# Mutations in a nanobody directed at a *Siccirubricoccus* PepSY domain-containing protein

Target, a PepSY domain-containing protein from *Siccirubricoccus*: MRIVLTFLLLLATSALAQEPAWLTPDQVRIVLQARGFTDIEGLERQGNDFVVRQAKRYGTPVRDLRLDAVTGQPREAPLLTEAQAREMLRDRGYTEVTEIGREGDTIHLRAVREGTPTEISIDARTGVVKR

Starting nanobody, numbered sequentially along the chain: QVQLQESGGGLVQAGGSLRLSCAASGTILDINAMGWYRQAPGKEREFVATILFNGYTNYADSVKGRFTISRDNAKNTVYLQMNSLKPEDTAVYYCAVSEEVALIPRPGEAYWGQGTQVTVSS

Predicted complex (target, then binder):
Amino acid sequence: MRIVLTFLLLLATSALAQEPAWLTPDQVRIVLQARGFTDIEGLERQGNDFVVRQAKRYGTPVRDLRLDAVTGQPREAPLLTEAQAREMLRDRGYTEVTEIGREGDTIHLRAVREGTPTEISIDARTGVVKR
Amino acid sequence: QVQLQESGGGLVQAGGSLRLSCAASGTILDINAMGWYRQAPGKEREFVATILFNGYTNYADSVKGRFTISRDNAKNTVYLQMNSLKPEDTAVYYCAVSEEVALIPRPGEAYWGQGTQVTVSS
């Protein structure tokens, strides 16, 4: 009761701590497309998650994706394959991409960016690139 | 370290235009998201616009049709063209960059500029 009254009285200044700042479906679609997903079907929010019933990632069918609705980070998704990681890097301006190894969920690659050879790592769960 | 240099703020009459620029430099290799945020006095910082590495853009409803975000990948620079400015656009505008493909960075997950003041007078 008091929290609700405070929320109503403070329409300008306070929000309930229990109401997360979820991404919108349009924002999730944009993020998914940037991560290599196409043909996205059945995107909807279920609680603190977004679910995608069906999509493709770099041409490979995927089903029943589940993403954290606040961060957009995957909770349930297939790991990136080496081929998908190569395509992801090409999208980001890397060329001459060669996998040099894997450690669990981390793919290690050598590539060229702007004429400079570099070694990089990709988290196969999320697609996050690290140096 | 990542360094952000913002420019282009100032005072303008309602209906006028400004162009903000923000150049990123330093050790960041993959700038996957660049964006603009603003904070008016007494309000929380709010999202204005984001552009992802692949050119996809997203805008807050309040600026759609008036603001245009763009980036120059060769210079690691993001721009915000602000047209048809209104007094309610008055705020400190912050540039942010992220190595994550994310539209709204979590605290500590982005590099932030110091901000540039935009003041729109009636």

All structures and mutational effects described here are computed predictions, not measurements.

## E100V

The E100V mutation seems to hurt predicted binding. In CDR3, E100 only grazes target Q73, yet with valine the complex cannot be modelled with confidence, a loss that so faint a contact does not explain. The starting design remains the parent.

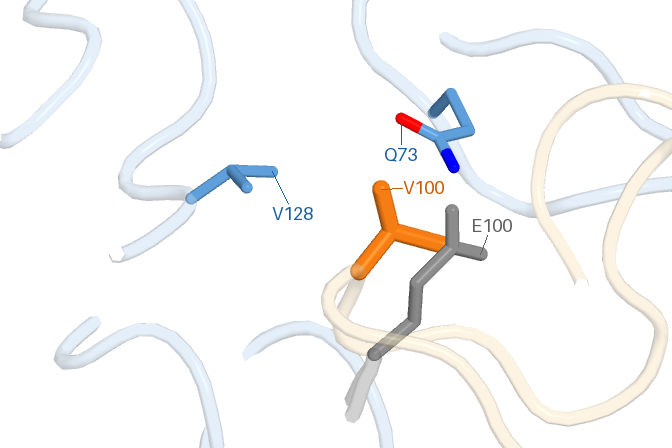
E100V near target Q73 and V128, with the old side chain in gray, the new in orange and target residues in blue. Dashes in these pictures mark polar contacts in a single prediction; only those that persist from model to model count as bonds in the text.

## D30S/F53L

Applied to this binder, D30S/F53L is predicted to be highly detrimental. In the parent, D30 of CDR1 hydrogen-bonds to target Y94 and forms a salt bridge with target R113, while F53 of CDR2 rests against target A34, D91 and R92. The variant has no reliable binding geometry and is discarded. Losing either the charge or the aromatic surface could be responsible.

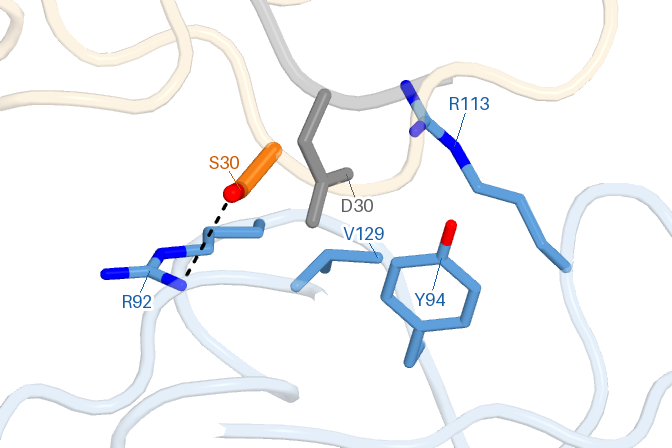
D30S with target R92, Y94, R113 and V129.

## N32Y/E99D

In the model, N32Y/E99D appears to compromise binding severely, and the parent stands. N32 of CDR1 merely brushes target R92, and E99 of CDR3 makes no consistent contact, yet the variant cannot be placed confidently. Tyrosine may be too bulky here, although the shorter acid at position 99 could also contribute.

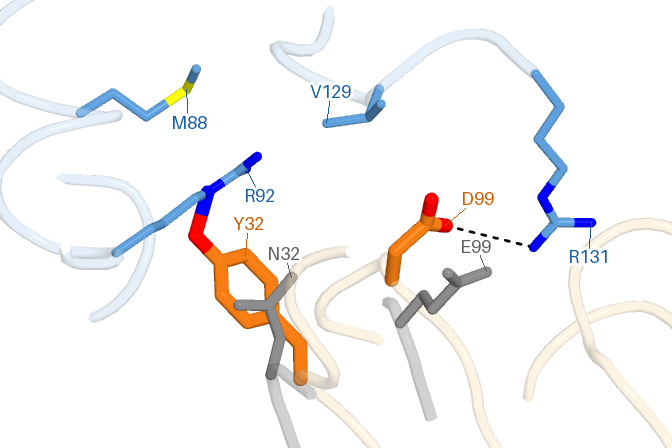
N32Y/E99D with target M88, R92, V129 and R131.

## N32A

N32A seems to help predicted binding greatly and gives a new parent. Alanine has as little contact with target R92 as asparagine does, but binder D30 gains a salt bridge to that arginine while losing its contacts with target Y94. The smaller side chain may let CDR1 settle more favorably against the target.

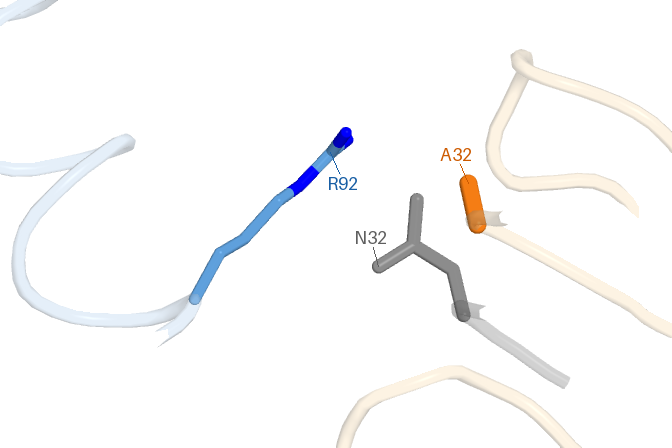
N32A beside target R92.

## N58F/E100V

N58F/E100V is predicted to be detrimental and is not retained. In CDR2, phenylalanine extends the contact of position 58 from target Q27 to I30 on the same helix. E100 in this parent hydrogen-bonds to target Q73 and packs against V128, whereas valine only skims both. The binder also shifts, its L103 reaching target L23 and its Y56 leaving target Q33.

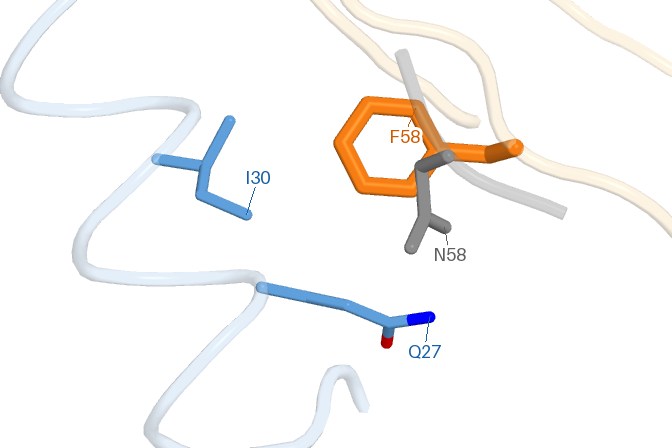
N58F with target Q27 and I30.

## N58F

Alone, N58F also appears to compromise modelled binding, so the parent is unchanged. The ring again covers target Q27 and I30, and binder L103 again gains target L23 while binder Y56 loses target Q33. These changes therefore do not require E100V. One possibility is that aromatic rings at both 56 and 58 crowd each other against the helix.

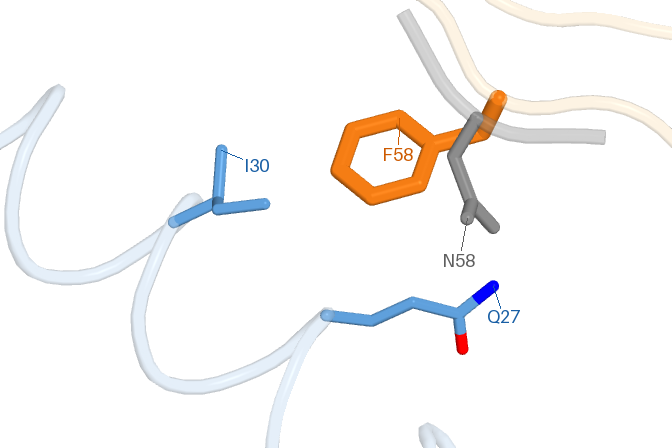
N58F alongside target Q27 and I30.

## L29F/P105F

L29F/P105F seems to help in the prediction and becomes the parent. In CDR1, L29 lies along target V129, K130 and R131, whereas phenylalanine contacts only K130. Position 105 in CDR3 has no persistent contact before or after. Elsewhere, binder D30 regains its hydrogen bond to target Y94, binder Y56 forms one to target Q33, and binder V101 meets target V31, although binder N58 stops packing on target Q27. Neither mutation can be credited alone.

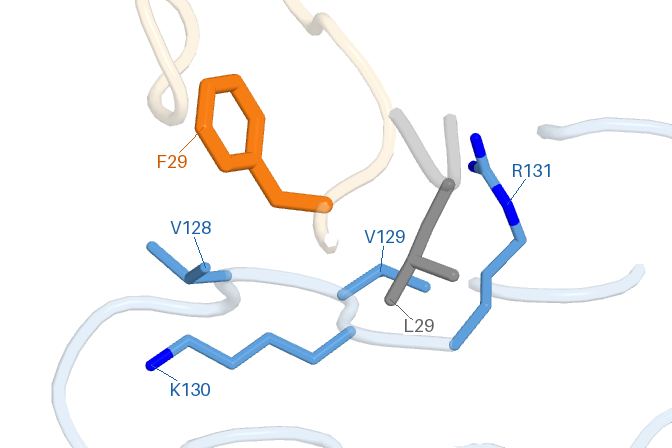
L29F with target V128, V129, K130 and R131.

## F29E

F29E is predicted to be detrimental to binding, and F29 is kept. Glutamate moves the contact from target K130 to R131 but forms no salt bridge, and binder Y56 loses its contacts with target Q33. Despite the basic neighbors, position 29 seems better served by a hydrophobic group that can lie against their aliphatic portions.

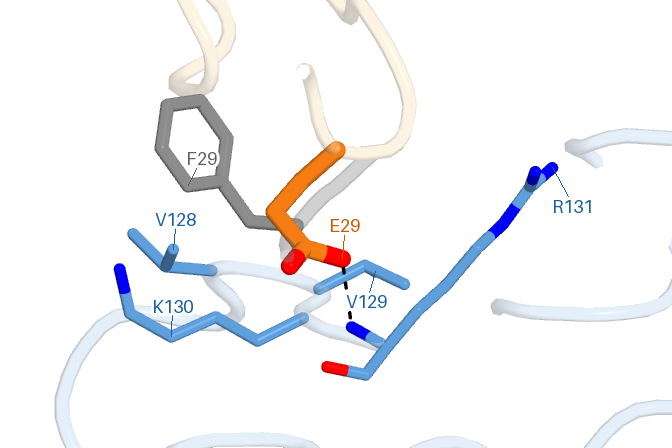
F29E with target V128, V129, K130 and R131.

## T27E/A102Q

In the model, T27E/A102Q appears to be roughly neutral and is not carried forward. In CDR1, T27 has only a faint contact with target R131, which glutamate does not maintain. In CDR3, glutamine touches target Q73 less than alanine does, and binder Y56 loses its hydrogen bond to target Q33. The longer polar side chains find no new partners.

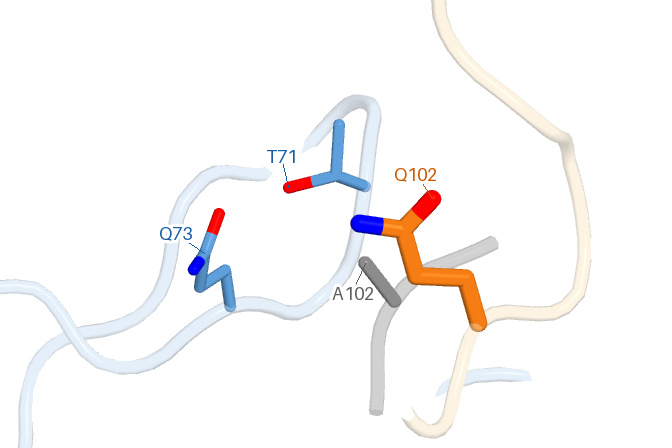
A102Q with target T71 and Q73.

## T27E/E109Y

T27E/E109Y seems to do little to predicted binding, and the parent stays. The marginal contacts of T27 with target R131 and of E109, in CDR3, with target Q73 both disappear. The binder repositions, gaining packing on target I30, V31 and A34 while losing the bond from its Y56 to target Q33 and the hold of its V101 on target R35. These changes may offset one another.

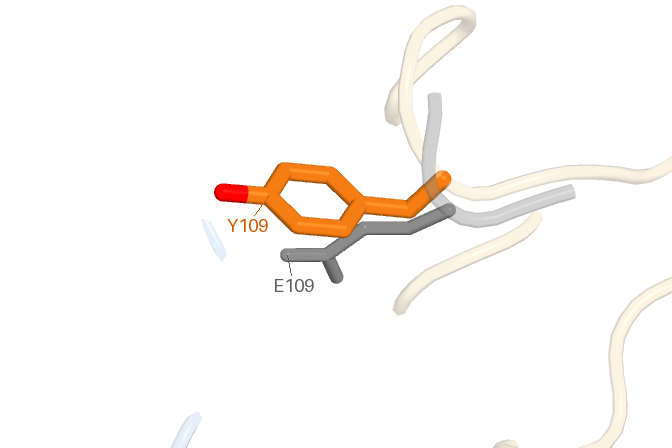
E109Y, with the earlier binder superposed on the new pose and no target residue near enough to draw.

## L52V/V101I

L52V/V101I is predicted to be detrimental and is set aside. In CDR2, L52 lightly touches target I30 and A34, and valine reaches only A34. Isoleucine at 101 keeps the backbone hydrogen bond to target R35 and the packing on A34 and R35, but loses V31. Binder Y56 also loses its bond to target Q33. Both mutations preserve hydrophobicity, which suggests that shape matters along this helix.

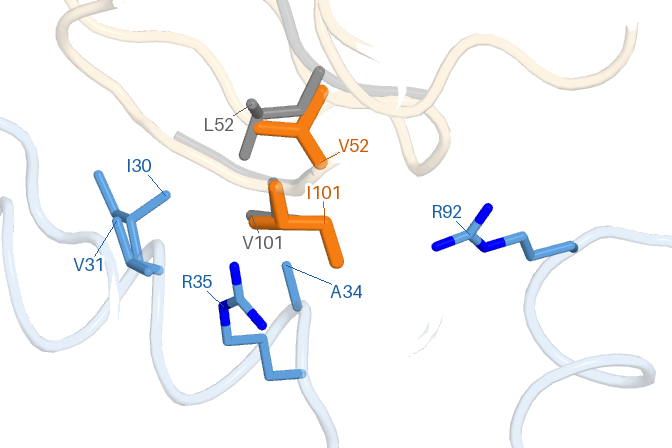
L52V/V101I with target I30, V31, A34, R35 and R92.

## Y56V/E100V

In the model, Y56V/E100V appears to boost binding, and it becomes the parent. V56 retains tyrosine's packing on target I30 but gives up target Q33. V100 exchanges a salt bridge with target R35 and packing on V128 for light contacts with target Q73, T126 and V128. These contacts do not explain the gain. Since E100V is unfavorable in the starting design, either Y56V supplies the benefit or the effect of V100 depends on its background.

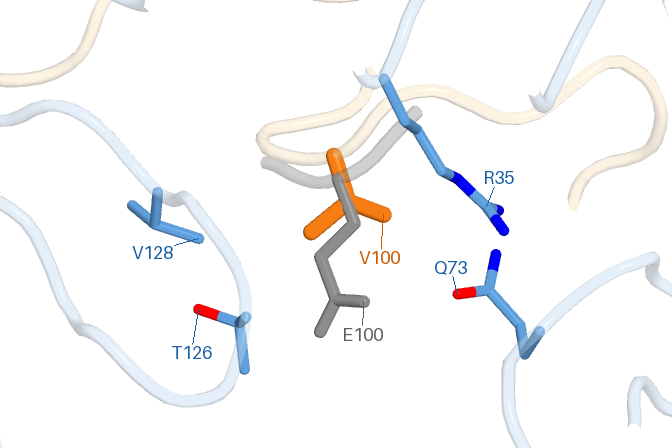
E100V with target R35, Q73, T126 and V128.

## D30A

D30A seems to hurt predicted binding badly and is rejected. In this parent, D30 hydrogen-bonds to target Y94, forms a salt bridge with target R131, and both packs against and pairs its backbone with target V129. With alanine, no dependable complex is obtained. This single mutation points to the carboxylate as an anchor in an arginine-rich patch.

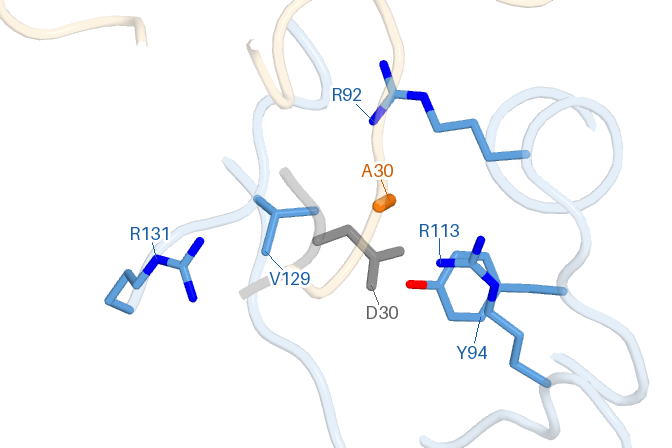
D30A with target R92, Y94, R113, V129 and R131.

## D30G/L52V

D30G/L52V is predicted to be strongly detrimental, and the parent is retained. Glycine removes the side chain that engages target Y94 and R131, while valine shortens a residue that only grazes target I30 and A34. The binder's placement becomes uncertain. Given D30A, losing the aspartate is probably sufficient.

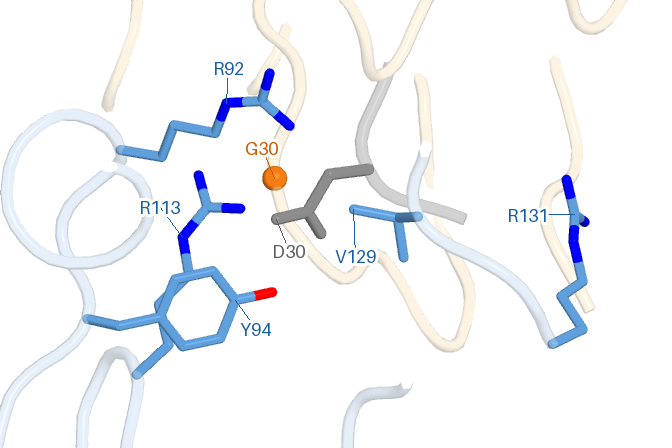
D30G with target R92, Y94, R113, V129 and R131.

## D30Q/A32W

In the model, D30Q/A32W appears to compromise binding severely and is dropped. Glutamine can hydrogen-bond but has no charge to pair with target R131, and tryptophan adds bulk where alanine just reaches target R92. Again no trustworthy complex emerges, so the result cannot be assigned to either position.

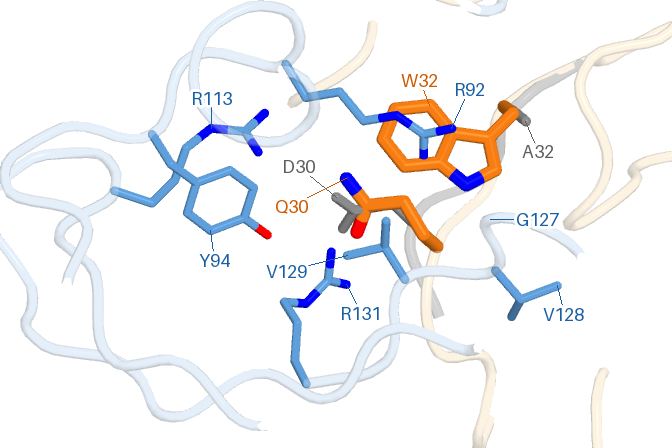
D30Q/A32W, superposed on the earlier design's pose, with target R92, Y94, R113, G127, V128, V129 and R131.

## F105I

F105I seems to hurt predicted binding, so F105 stays. Neither side chain contacts the target consistently, but binder V101 loses its packing on target V31. The phenylalanine may act indirectly by supporting the conformation of CDR3.

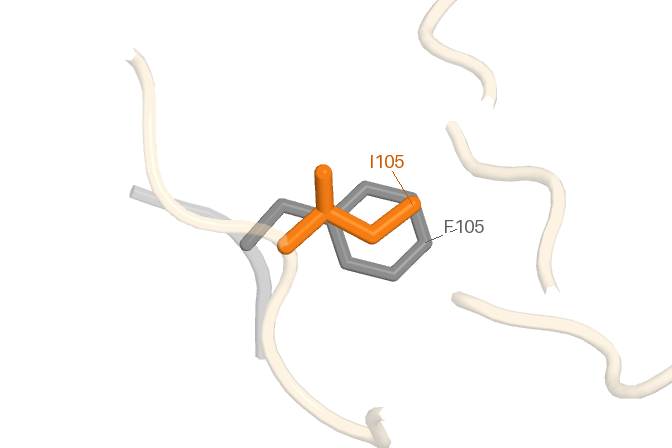
F105I, with no target residue near enough to draw.

## I28N/L103V

I28N/L103V is predicted to be highly detrimental and is not adopted. In CDR1, I28 makes a main-chain hydrogen bond with target R131 that the asparagine variant lacks. In CDR3, L103 packs against target Q27 and V31, whereas the shorter valine contacts only target L23. Two separate parts of the interface are disturbed, and either could account for the decline.

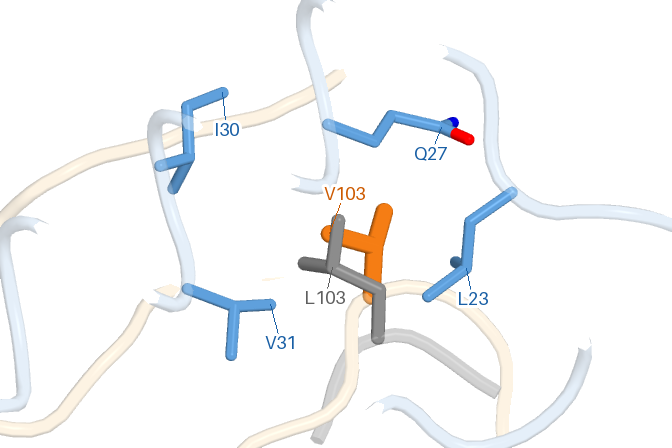
L103V with target L23, Q27, I30 and V31.

## N58F

On the present parent, N58F appears to boost modelled binding and is kept. Phenylalanine trades a hydrogen bond to target Q27 for packing against L23 and Q27, while binder V101 loses target V31. The same mutation is unfavorable beside Y56, so V56 may leave room for the ring, though the two parents also differ at positions 29, 100 and 105.

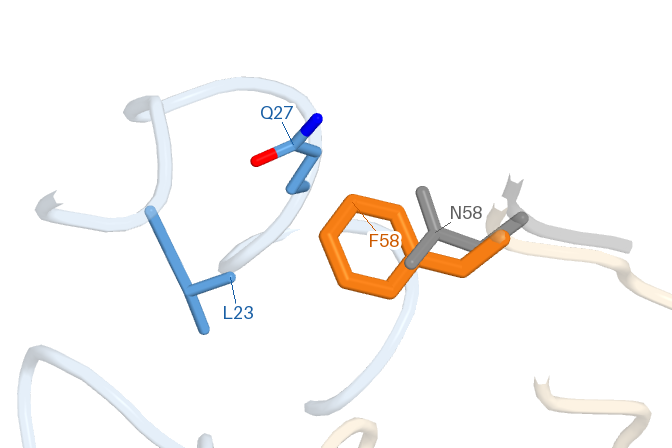
N58F with target L23 and Q27.

## The resulting design

The best design carries L29F/N32A/Y56V/N58F/E100V/P105F. It is predicted to bind far better than the starting nanobody, with a confidently modelled interface.

Final sequence: QVQLQESGGGLVQAGGSLRLSCAASGTIFDIAAMGWYRQAPGKEREFVATILFNGVTFYADSVKGRFTISRDNAKNTVYLQMNSLKPEDTAVYYCAVSEVVALIFRPGEAYWGQGTQVTVSS

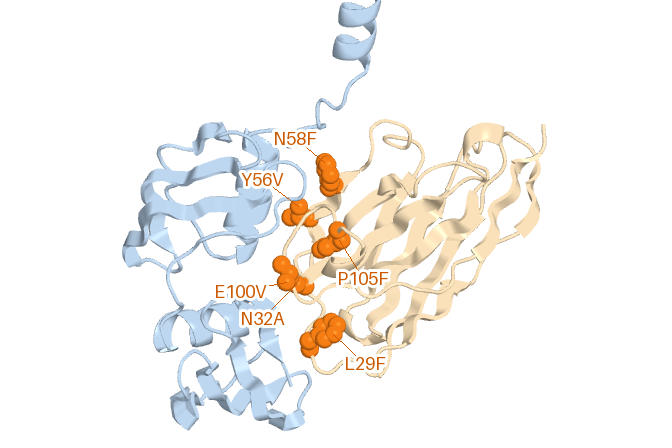
The final complex, with the target in pale blue, the binder in pale orange and side chains that differ from the start as orange spheres.

## What the predictions favor

The clearest preference is for aspartate at binder position 30, which in the final model engages target Y94, R113, V129 and R131. Every variant that replaces it loses a credible complex. Around it, the predictions favor a small residue at 32 and phenylalanine over glutamate at 29, with the backbone of I28 bonded to target R131.

Target L23 and the helical stretch from Q27 to R35 are matched by hydrophobic side chains: binder F53, V56, F58, V101 and L103. Phenylalanine at 58 is favored only in the background containing V56 and V100. In CDR3, the backbones of L103 and I104 bond to target T71, and R106 pairs with target D68, although I104 and R106 are not tested by mutation. F105 is preferred to isoleucine despite making no steady contact.

The predictions argue against removing the charge at 30 and, less certainly because these mutations occur only in pairs, against bulk at 32, asparagine at 28 or shorter side chains at 53 and 103. Acids placed at 27 or 29 to meet the target's basic residues bring no predicted gain.